Designing a nanobody against an Asp/Glu racemase

A surface that mixes charged and oily side chains poses a chemical problem: covering the oily groups is favorable, but any charge buried along with them loses its water and needs compensation. The site here, on the Asp/Glu racemase from Cohaesibacter, is such a surface, spread over helices, strands and loops. The structures and binding changes described here may be plausible, but all are computed rather than measured.

The target sequence is: MSFSFLHSANSNIALFSKALEGAGVEPQQHVVRNDLLLEVTAKGQIDAPLSEAISAAITTTAKDVDLVLLTCSSLSPVADTLKADGVPVERTDGLLARAVLGDALAKGEGSKLVILVAAPTTTGLTRSLFERCRAEMGADRVPLEVELLPNVWDIFLSGDVEGYKSALTKALDRFLATSDASHIALGQASMGPALDGCSDPKAAAVWTVAGATRDFLTASDQAL

The starting binder, a nanobody, is: QVQLVESGGGLVRPGGSLRLSCAASGSISNIRKMGWYRQAPGKQRELVARIASPEFIKYADSVKGRFTISRDNAKNAVYLQMNSLKPEDTAVYYCNALEFLFGPIHYWGQGTQVTVSS

This is the structural model for those sequences.
């Protein structure tokens, strides 16, 4: 199966390339559309012209591959519409949602899922995604919370990748120190690298978009 | 589980035409693509055509312009119209469905024989 990534940030090229090291799979392309992320951030919503531009980016990227993996949570509502219309696209935060909810459901009693987000524009979108996936999987008994880590997203948008990572590491360590959740997921791909700097031992069990994407891509022929 | 049932194979002269059909049943809600693969004796199974929707189709180079794939989502069926058939098209043709739930998972039909012979 051939696939390509559609990113909203150049930093995601290295992020997903690192996640796929030694996996035996490679994308045909990494397509980056930072302009689309900046526009959704400036508008605070996806209006009709922006929806058309995102749709065109997805469909163009999908022409030469079996699957496009959209790595930006903020753009992903357009992917949901296109997927329903038969476009071969998957949102990578959806891969995460199915993976972590499946594990939480299998754990049974005492499971509790918290999803952390960095971008204010994604809190509602992430909740909707995870609640929909929870219902579809019959996992409604799994308590689910979405929490925004404030004051970090502007650092990401400025292109200061190391500053974003450092600020997130501090916020994650503070969250991990007091959390009683059985499952903790980072709702945005950009958040994953911050775990490298965390001192809390619970950081090793945190679920990431890039990790779930690797697991999806490597799980293929094993089920047959 | 997904079950795939092929039909429409047979014997045809070079330059002739055949239409293959495949119907999917079972747990089909997560099937994103359907298609056809073929395997000649002593050769590896190869992609012939795959479809997600009318705008997202892939053909093997050897069949472009001669074969047409289509999909009927209401019937959960995929079709392969094979025109201008050549002896090198002789193979067992397998229906394939591709699921995207926890991974890209392939389901296979039992196959239908296509023989192109003088």
């Amino acid at each position: 199966m051939s696939f390509s990534f559609l990113h909203s940030a150049n930093s995601n090229i290295a992020l997903f390339s690192k996640a796929l090291e030694g996996a035996g799979v490679e994308p045909q392309q990494h397509v980056v559309r930072n302009d689309l992320l900046l526009e959704v951030t400036a508008k605070g919503q996806i209006d009709a012209p922006l929806s058309e531009a995102i749709s065109a980016a997805i469909t163009t990227t999908a022409k030469d591959v079996d699957l496009v993996l959209l790595t930006c949570s903020s753009l992903s509502p357009v992917a949901d519409t296109l997927k329903a219309d038969g476009v071969p696209v998957e949102r990578t935060d959806g891969l995460l949602a199915r993976a972590v909810l499946g594990d939480a459901l299998a754990k049974g009693e005492g499971s509790k899922l918290v999803i952390l987000v960095a971008a204010p524009t994604t809190t509602g979108l992430t909740r909707s995604l995870f609640e929909r996936c929870r219902a579809e999987m019959g996992a409604d008994r799994v308590p689910l919370e979405v929490e925004l880590l404030p004051n970090v997203w502007d650092i990401f948008l400025s292109g200061d990748v190391e500053g974003y990572k450092s600020a997130l590491t501090k916020a994650l360590d503070r969250f991990l120190a007091t959390s009683d959740a059985s499952h903790i997921a980072l709702g945005q791909a950009s958040m994953g690298p911050a775990l490298d700097g965390c001192s809390d031992p619970k950081a090793a069990a945190v679920w990431t978009v890039a990790g779930a994407t690797r697991d999806f891509l490597t799980a293929s022929d094993q089920a047959l | 589980q997904v079950q795939l049932v092929e039909s429409g194979g047979g014997l045809v002269r070079p330059g002739g035409s055949l239409r293959l059909s495949c119907a999917a049943s079972g747990s089909i809600s997560n099937i994103r693509k359907m298609g056809w693969y073929r395997q000649a004796p002593g050769k590896q199974r190869e992609l012939v055509a795959r479809i997600a929707s009318p705008e997202f189709i892939k053909y093997a180079d050897s069949v472009k312009g001669r074969f047409t794939i289509s999909r009927d989502n209401a019937k959960n069926a995929v079709y392969l119209q094979m025109n201008s058939l050549k002896p090198e098209d002789t193979a067992v043709y397998y229906c394939n469905a591709l699921e995207f739930l926890f991974g890209p998972i392939h389901y296979w039909g039992q196959g239908t024989q296509v023989t192109v012979s003088s």

Residues are numbered sequentially along each chain, not by an antibody scheme. CDR1, CDR2 and CDR3 are the nanobody's recognition loops. Every mutation is in the binder, and each design is made from and compared with the best so far, called the parent.

The first design combines Arg32→Trp in CDR1 with Pro104→Tyr in CDR3. Arg32 forms a salt bridge with target Glu90, hydrogen bonds to the backbone of target Val89 and Val87, and lies against target Lys83 despite their like charges. Pro104 rests on target Met1 and Phe216. Computed binding goes down sharply, and no reliable bound arrangement emerges. Losing arginine's polar contacts is a likely cause, though the two mutations cannot be separated.

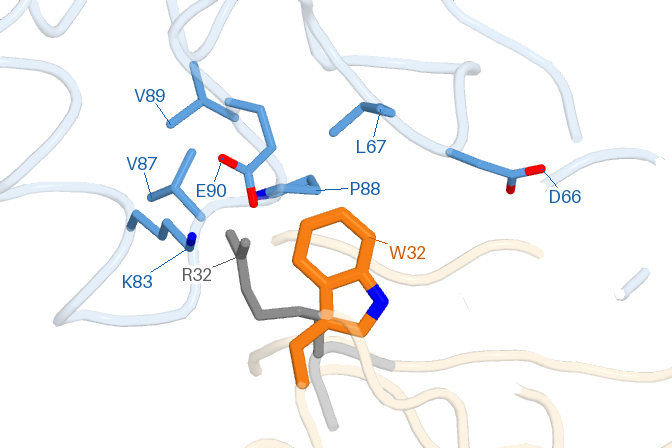
Arg32→Trp is shown near target Lys83, Val87, Val89 and Glu90, with the old side chain gray, the new one orange and target residues blue. Each close-up shows one of several predicted models, with close polar atoms joined by dashes; the text counts only contacts that most of the models share.

Gly103→Ala adds a methyl group in CDR3, where the glycine only grazes target Phe216. This design scores far below the parent and cannot be placed on the target with confidence. Glycine allows backbone shapes that alanine disfavors, so this version of the loop may need that freedom.

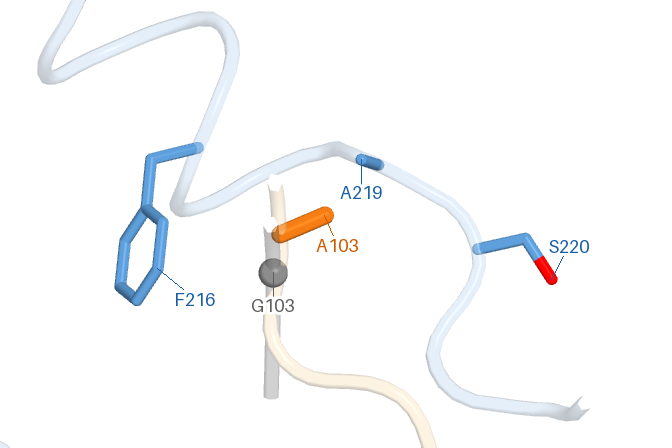
Gly103→Ala is shown with target Phe216, Ala219 and Ser220.

Lys33→Leu replaces a CDR1 lysine that lies against target Asp66 and Pro88, making a salt bridge with the aspartate and a hydrogen bond to its backbone. Computed binding goes up by a large margin, and this design becomes the parent. Leu33 simply rests against target Asp66, while binder Arg50, already paired with that charge, now packs against it too. Perhaps the lysine costs more to strip of water than it repays, since the aspartate has another partner.

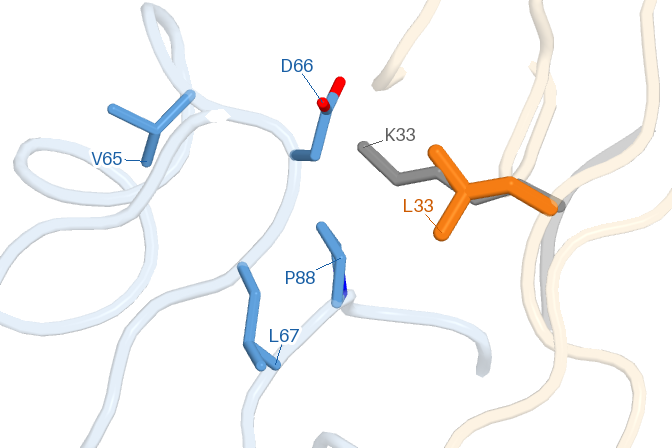
Lys33→Leu is shown beside target Asp66, Leu67 and Pro88.

Phe102→Leu and Pro104→Ile come together in CDR3. Phe102 lies on target Arg98 and Met137, and Pro104 on target Met1 and Phe216. The design scores above the parent, so both mutations are carried forward. Leu102 keeps only the contact with target Arg98, and Ile104 has the same partners as the proline. The backbones of binder Glu55 and Phe100 lose hydrogen bonds to target Lys63 and Arg98, respectively. These contacts do not explain the gain, and neither mutation can be credited alone.

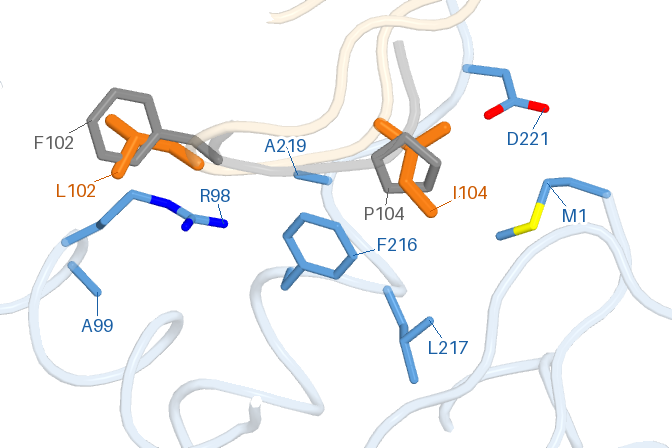
Phe102→Leu and Pro104→Ile are shown with target Met1, Arg98, Phe216 and Leu217.

The next design pairs Leu33→Phe in CDR1 with His106→Asn in CDR3. The leucine touches target Asp66, and the histidine target Asp221. Computed binding goes down. Phe33 reaches target Pro88 as well as Asp66, Asn106 hydrogen bonds with target Asp221 and Ala223, and binder Phe100 gains target Met1. However, binder Ala52 loses its contact with target Pro88. The ring may crowd CDR2, although the change at 106 could also be responsible.

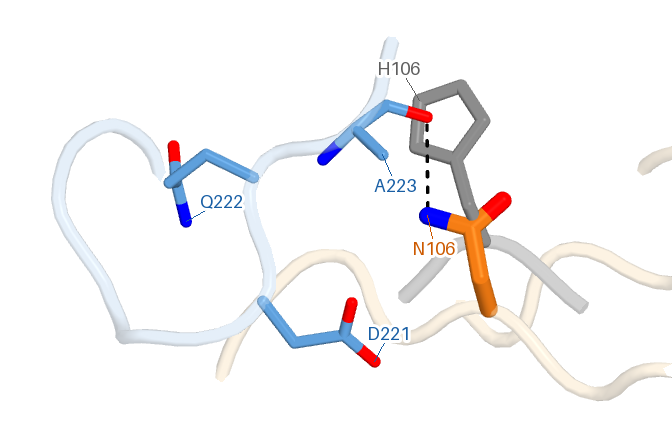
His106→Asn is shown near target Asp221, Gln222 and Ala223.

Ser53→Tyr in CDR2 and Leu98→Val in CDR3 alter residues that only brush the target, at Gly86 and Met1 respectively. The result scores far below the parent. Tyr53 settles against target Gly86, Val98 has no lasting contact, and binder Arg32 loses its hydrogen bond to the backbone of target Val89. Either mutation may shift the loops enough to disturb that arginine.

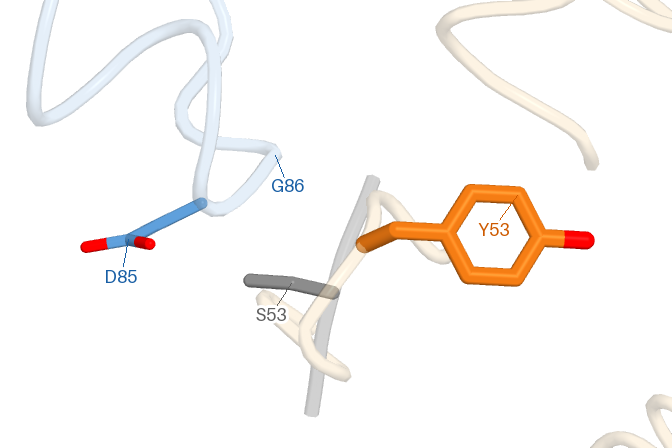
Ser53→Tyr is shown beside target Asp85 and Gly86.

Phe100→Gly and Gly103→His remove one ring from CDR3 and add another. Phe100 sits on target Leu67 and Phe216, while Gly103 lightly touches target Phe216 and Ala219. Computed binding goes down steeply, leaving no dependable model of the complex. Glycine at 100 would leave a hydrophobic patch uncovered, and histidine at 103 may not fit the loop.

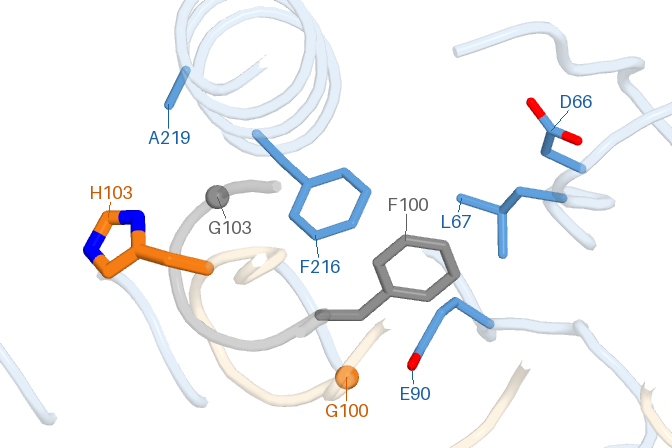
Phe100→Gly and Gly103→His are shown with target Leu67, Glu90, Phe216 and Ala219.

Another CDR3 design carries Phe100→His and Leu101→Pro. Phe100 covers target Leu67 and Phe216, and Leu101 holds target Arg98 through both side-chain packing and a backbone hydrogen bond. It scores far below the parent, and its position on the target is uncertain. Histidine is probably too polar for the patch, and proline may bend the backbone away from the arginine; either could suffice.

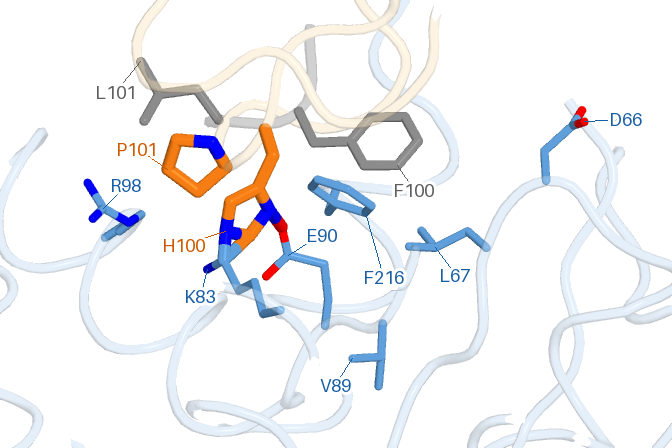
Phe100→His and Leu101→Pro are shown with target Leu67, Glu90, Arg98 and Phe216.

Leu101→Ile moves the branch point of the side chain that leans on target Arg98. Computed binding goes down. The backbone hydrogen bond to the arginine survives, but the packing is lost. Because the two residues are isomers, shape is the likely reason: branching next to the backbone may put the bulk out of the arginine's reach.

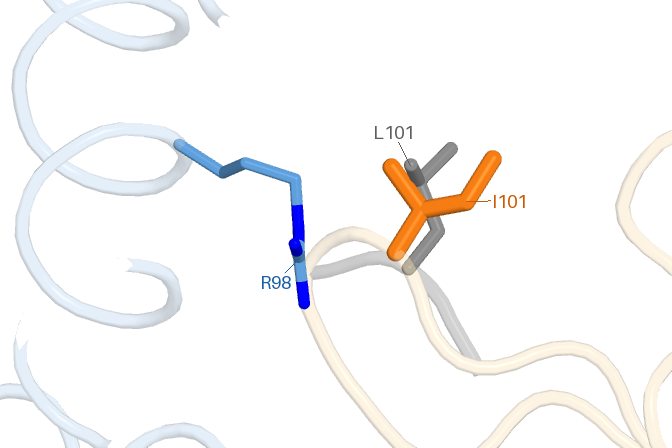
Leu101→Ile is shown beside target Arg98.

Arg32→Asp reverses the charge of the CDR1 residue that engages target Lys83, Glu90 and the backbone of Val87 and Val89. This single mutation puts the design far below the parent. All of the arginine's contacts vanish, and Asp32 sits close to the like charge of target Glu90. Repulsion and the missing hydrogen bonds probably outweigh a new bond from binder Ser53 to the backbone of target Gly86.

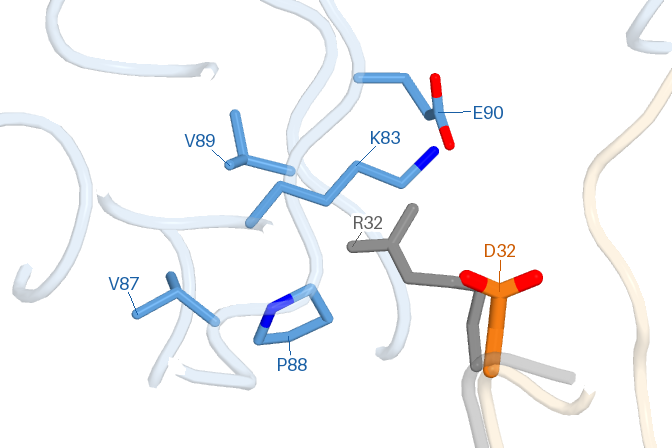
Arg32→Asp is shown with target Lys83, Val87, Val89 and Glu90.

Leu98→Phe and Leu102→Gln both fall in CDR3, where binder Leu98 skims target Met1 and Leu102 rests on target Arg98. Computed binding goes down a long way, with no trustworthy bound structure to inspect. Glutamine may be a poor substitute for nonpolar packing, or the larger ring at 98 may distort the base of the loop.

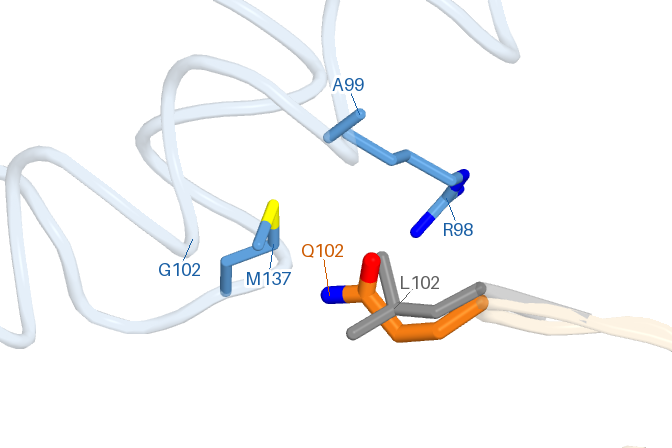
Leu102→Gln is shown near target Arg98, Ala99 and Met137.

Arg32→Glu is combined with Leu102→Phe, which restores the starting residue there. In the parent, Arg32 pairs with target Glu90 and bonds to the nearby backbone, while Leu102 touches target Arg98. The design scores far below the parent. Glu32 makes a salt bridge with target Lys83 but lies near Glu90 and loses the backbone bonds. Phe102 spreads over target Arg98, Gly102 and Met137, and binder Ser53 bonds to the backbone of target Gly86. Given the aspartate result, the acid at 32 is the likelier cause.

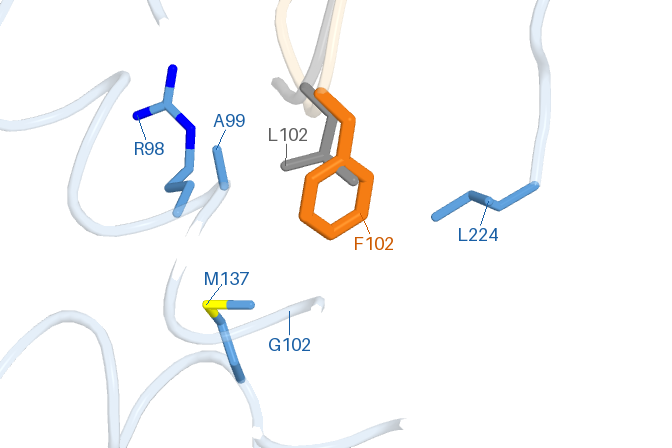
Leu102→Phe is shown with target Arg98, Gly102 and Met137.

Phe56→His in CDR2 accompanies Leu102→Trp in CDR3. Phe56 lies across target Thr59, Ala62, Val87 and Pro88, and Leu102 against target Arg98. Computed binding goes down heavily. His56 retains only target Ala62 and Pro88, while Trp102 reaches target Met137 as well as Arg98. The smaller, more polar ring probably covers its mostly nonpolar patch less well, though the bulk of tryptophan may also cost something.

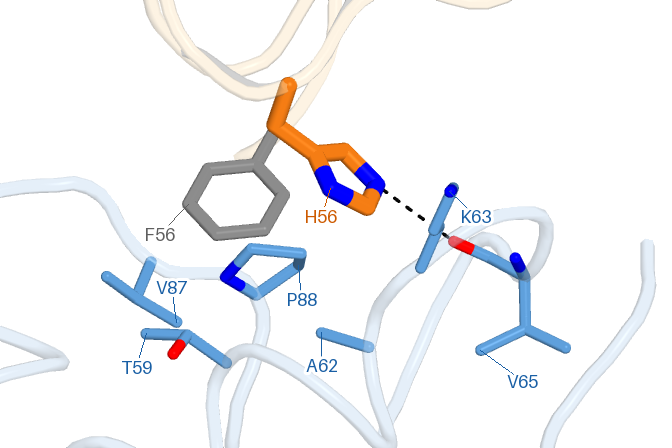
Phe56→His is shown among target Thr59, Ala62, Val87 and Pro88.

Arg32→His and Leu33→Tyr change neighbors in CDR1. The arginine contacts target Lys83, Glu90 and the adjacent backbone, and the leucine target Asp66. This design scores below the parent. His32 touches target Lys83 and hydrogen bonds to Glu90, but lacks the salt bridge and backbone bonds. Tyr33 packs against target Asp66 and Pro88 and bonds to the aspartate's backbone. Binder Ser53 and Phe100 gain contacts, yet binder Ala52 loses target Pro88, as it does with Phe33. Histidine seems only a partial substitute for arginine, and a ring at 33 may again displace CDR2.

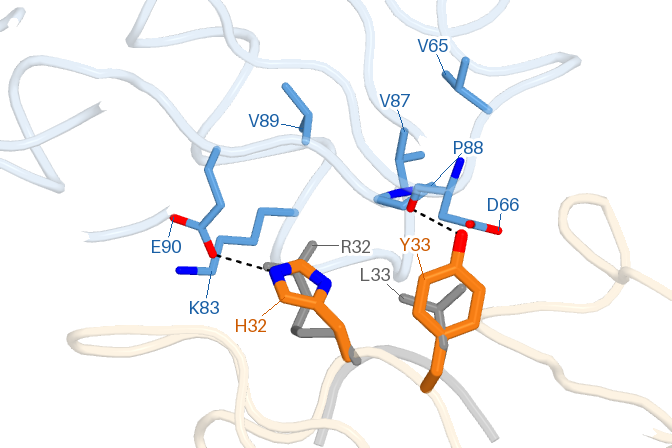
Arg32→His and Leu33→Tyr are shown with target Asp66, Lys83, Pro88 and Glu90.

Leu101→Phe and Gly103→Ala are made together in CDR3. Leu101 packs against target Arg98 and bonds to it through the backbone, and Gly103 just reaches target Phe216 and Ala219. Computed binding goes up, making this the new parent. Phe101 keeps both interactions and adds target Met137, while Ala103 stays at the fringe. Binder Ile104 gains a backbone-to-backbone hydrogen bond with target Phe216, and binder Glu55 regains its bond to target Lys63. The ring's longer reach may help, but neither mutation is isolated here. Alanine at 103, so costly in the starting design, is tolerated in this one, which suggests that its effect depends on the surrounding residues.

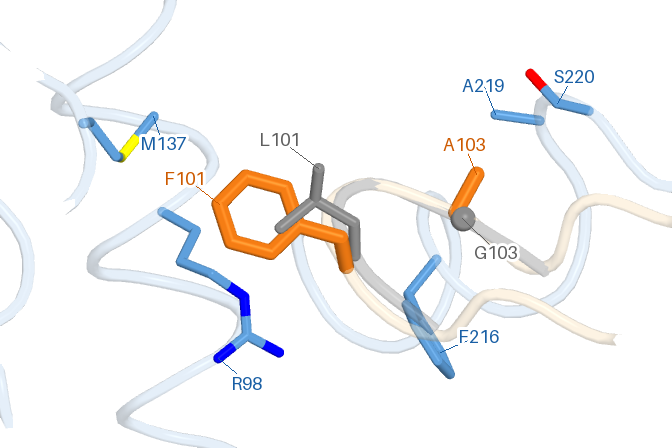
Leu101→Phe and Gly103→Ala are shown with target Arg98, Met137, Phe216 and Ala219.

Ala52→Leu in CDR2 is paired with Phe101→Leu in CDR3. Ala52 sits against target Pro88, and Phe101 against target Arg98 and Met137. The design scores far below the parent and yields no convincing complex. Leucine may be too large at 52. Alternatively, Ala103 may need Phe101, since both designs that combine it with Leu101 fare badly.

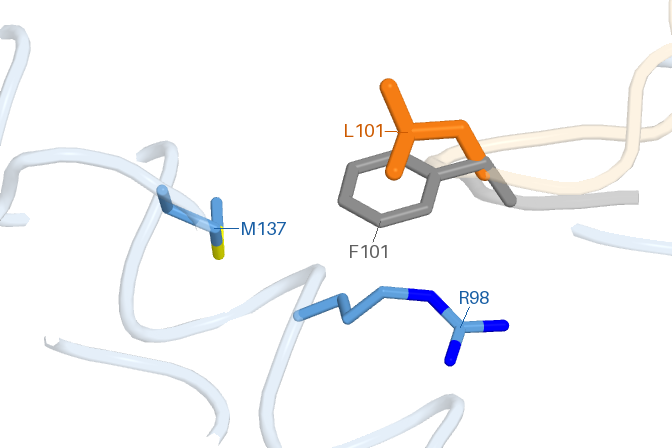
Phe101→Leu is shown beside target Arg98 and Met137.

The best design overall therefore carries Lys33→Leu, Leu101→Phe, Phe102→Leu, Gly103→Ala and Pro104→Ile. It scores far above the start, and its interface is predicted with confidence.

Its sequence is: QVQLVESGGGLVRPGGSLRLSCAASGSISNIRLMGWYRQAPGKQRELVARIASPEFIKYADSVKGRFTISRDNAKNAVYLQMNSLKPEDTAVYYCNALEFFLAIIHYWGQGTQVTVSS

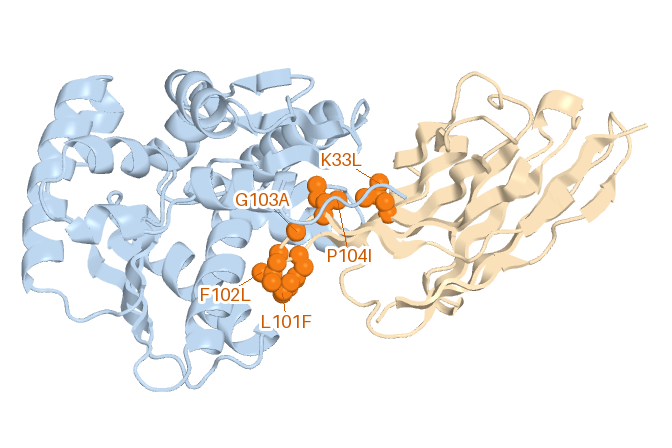
The whole final complex shows the target in pale blue and the binder in pale orange, with side chains that differ from the start as orange spheres.

On the polar part of this site, the predictions favor arginine at binder position 32, where it can reach both target Glu90 and the backbone of Val87 and Val89. At target Asp66 they favor a salt bridge from binder Arg50, with leucine at 33 in place of a second positive charge. In CDR2, the best design keeps a small Ala52 against target Pro88 and the ring of Phe56 across the patch around target Ala62 and Val87.

In CDR3 the predictions favor hydrophobic side chains: Phe100 over target Leu67 and Phe216, Phe101 over target Arg98 and Met137, Leu102 beside that arginine, and Ile104 against target Met1, Phe216 and Leu217. The clearest things to avoid are an acid at binder position 32, isoleucine at 101, and alanine at 103 in the otherwise unchanged starting design. Rings at 33, extra bulk at 52 or 53, replacements for binder Leu98, and polar residues at 56, 100 or 102 also look unfavorable, though that evidence comes only from paired mutations.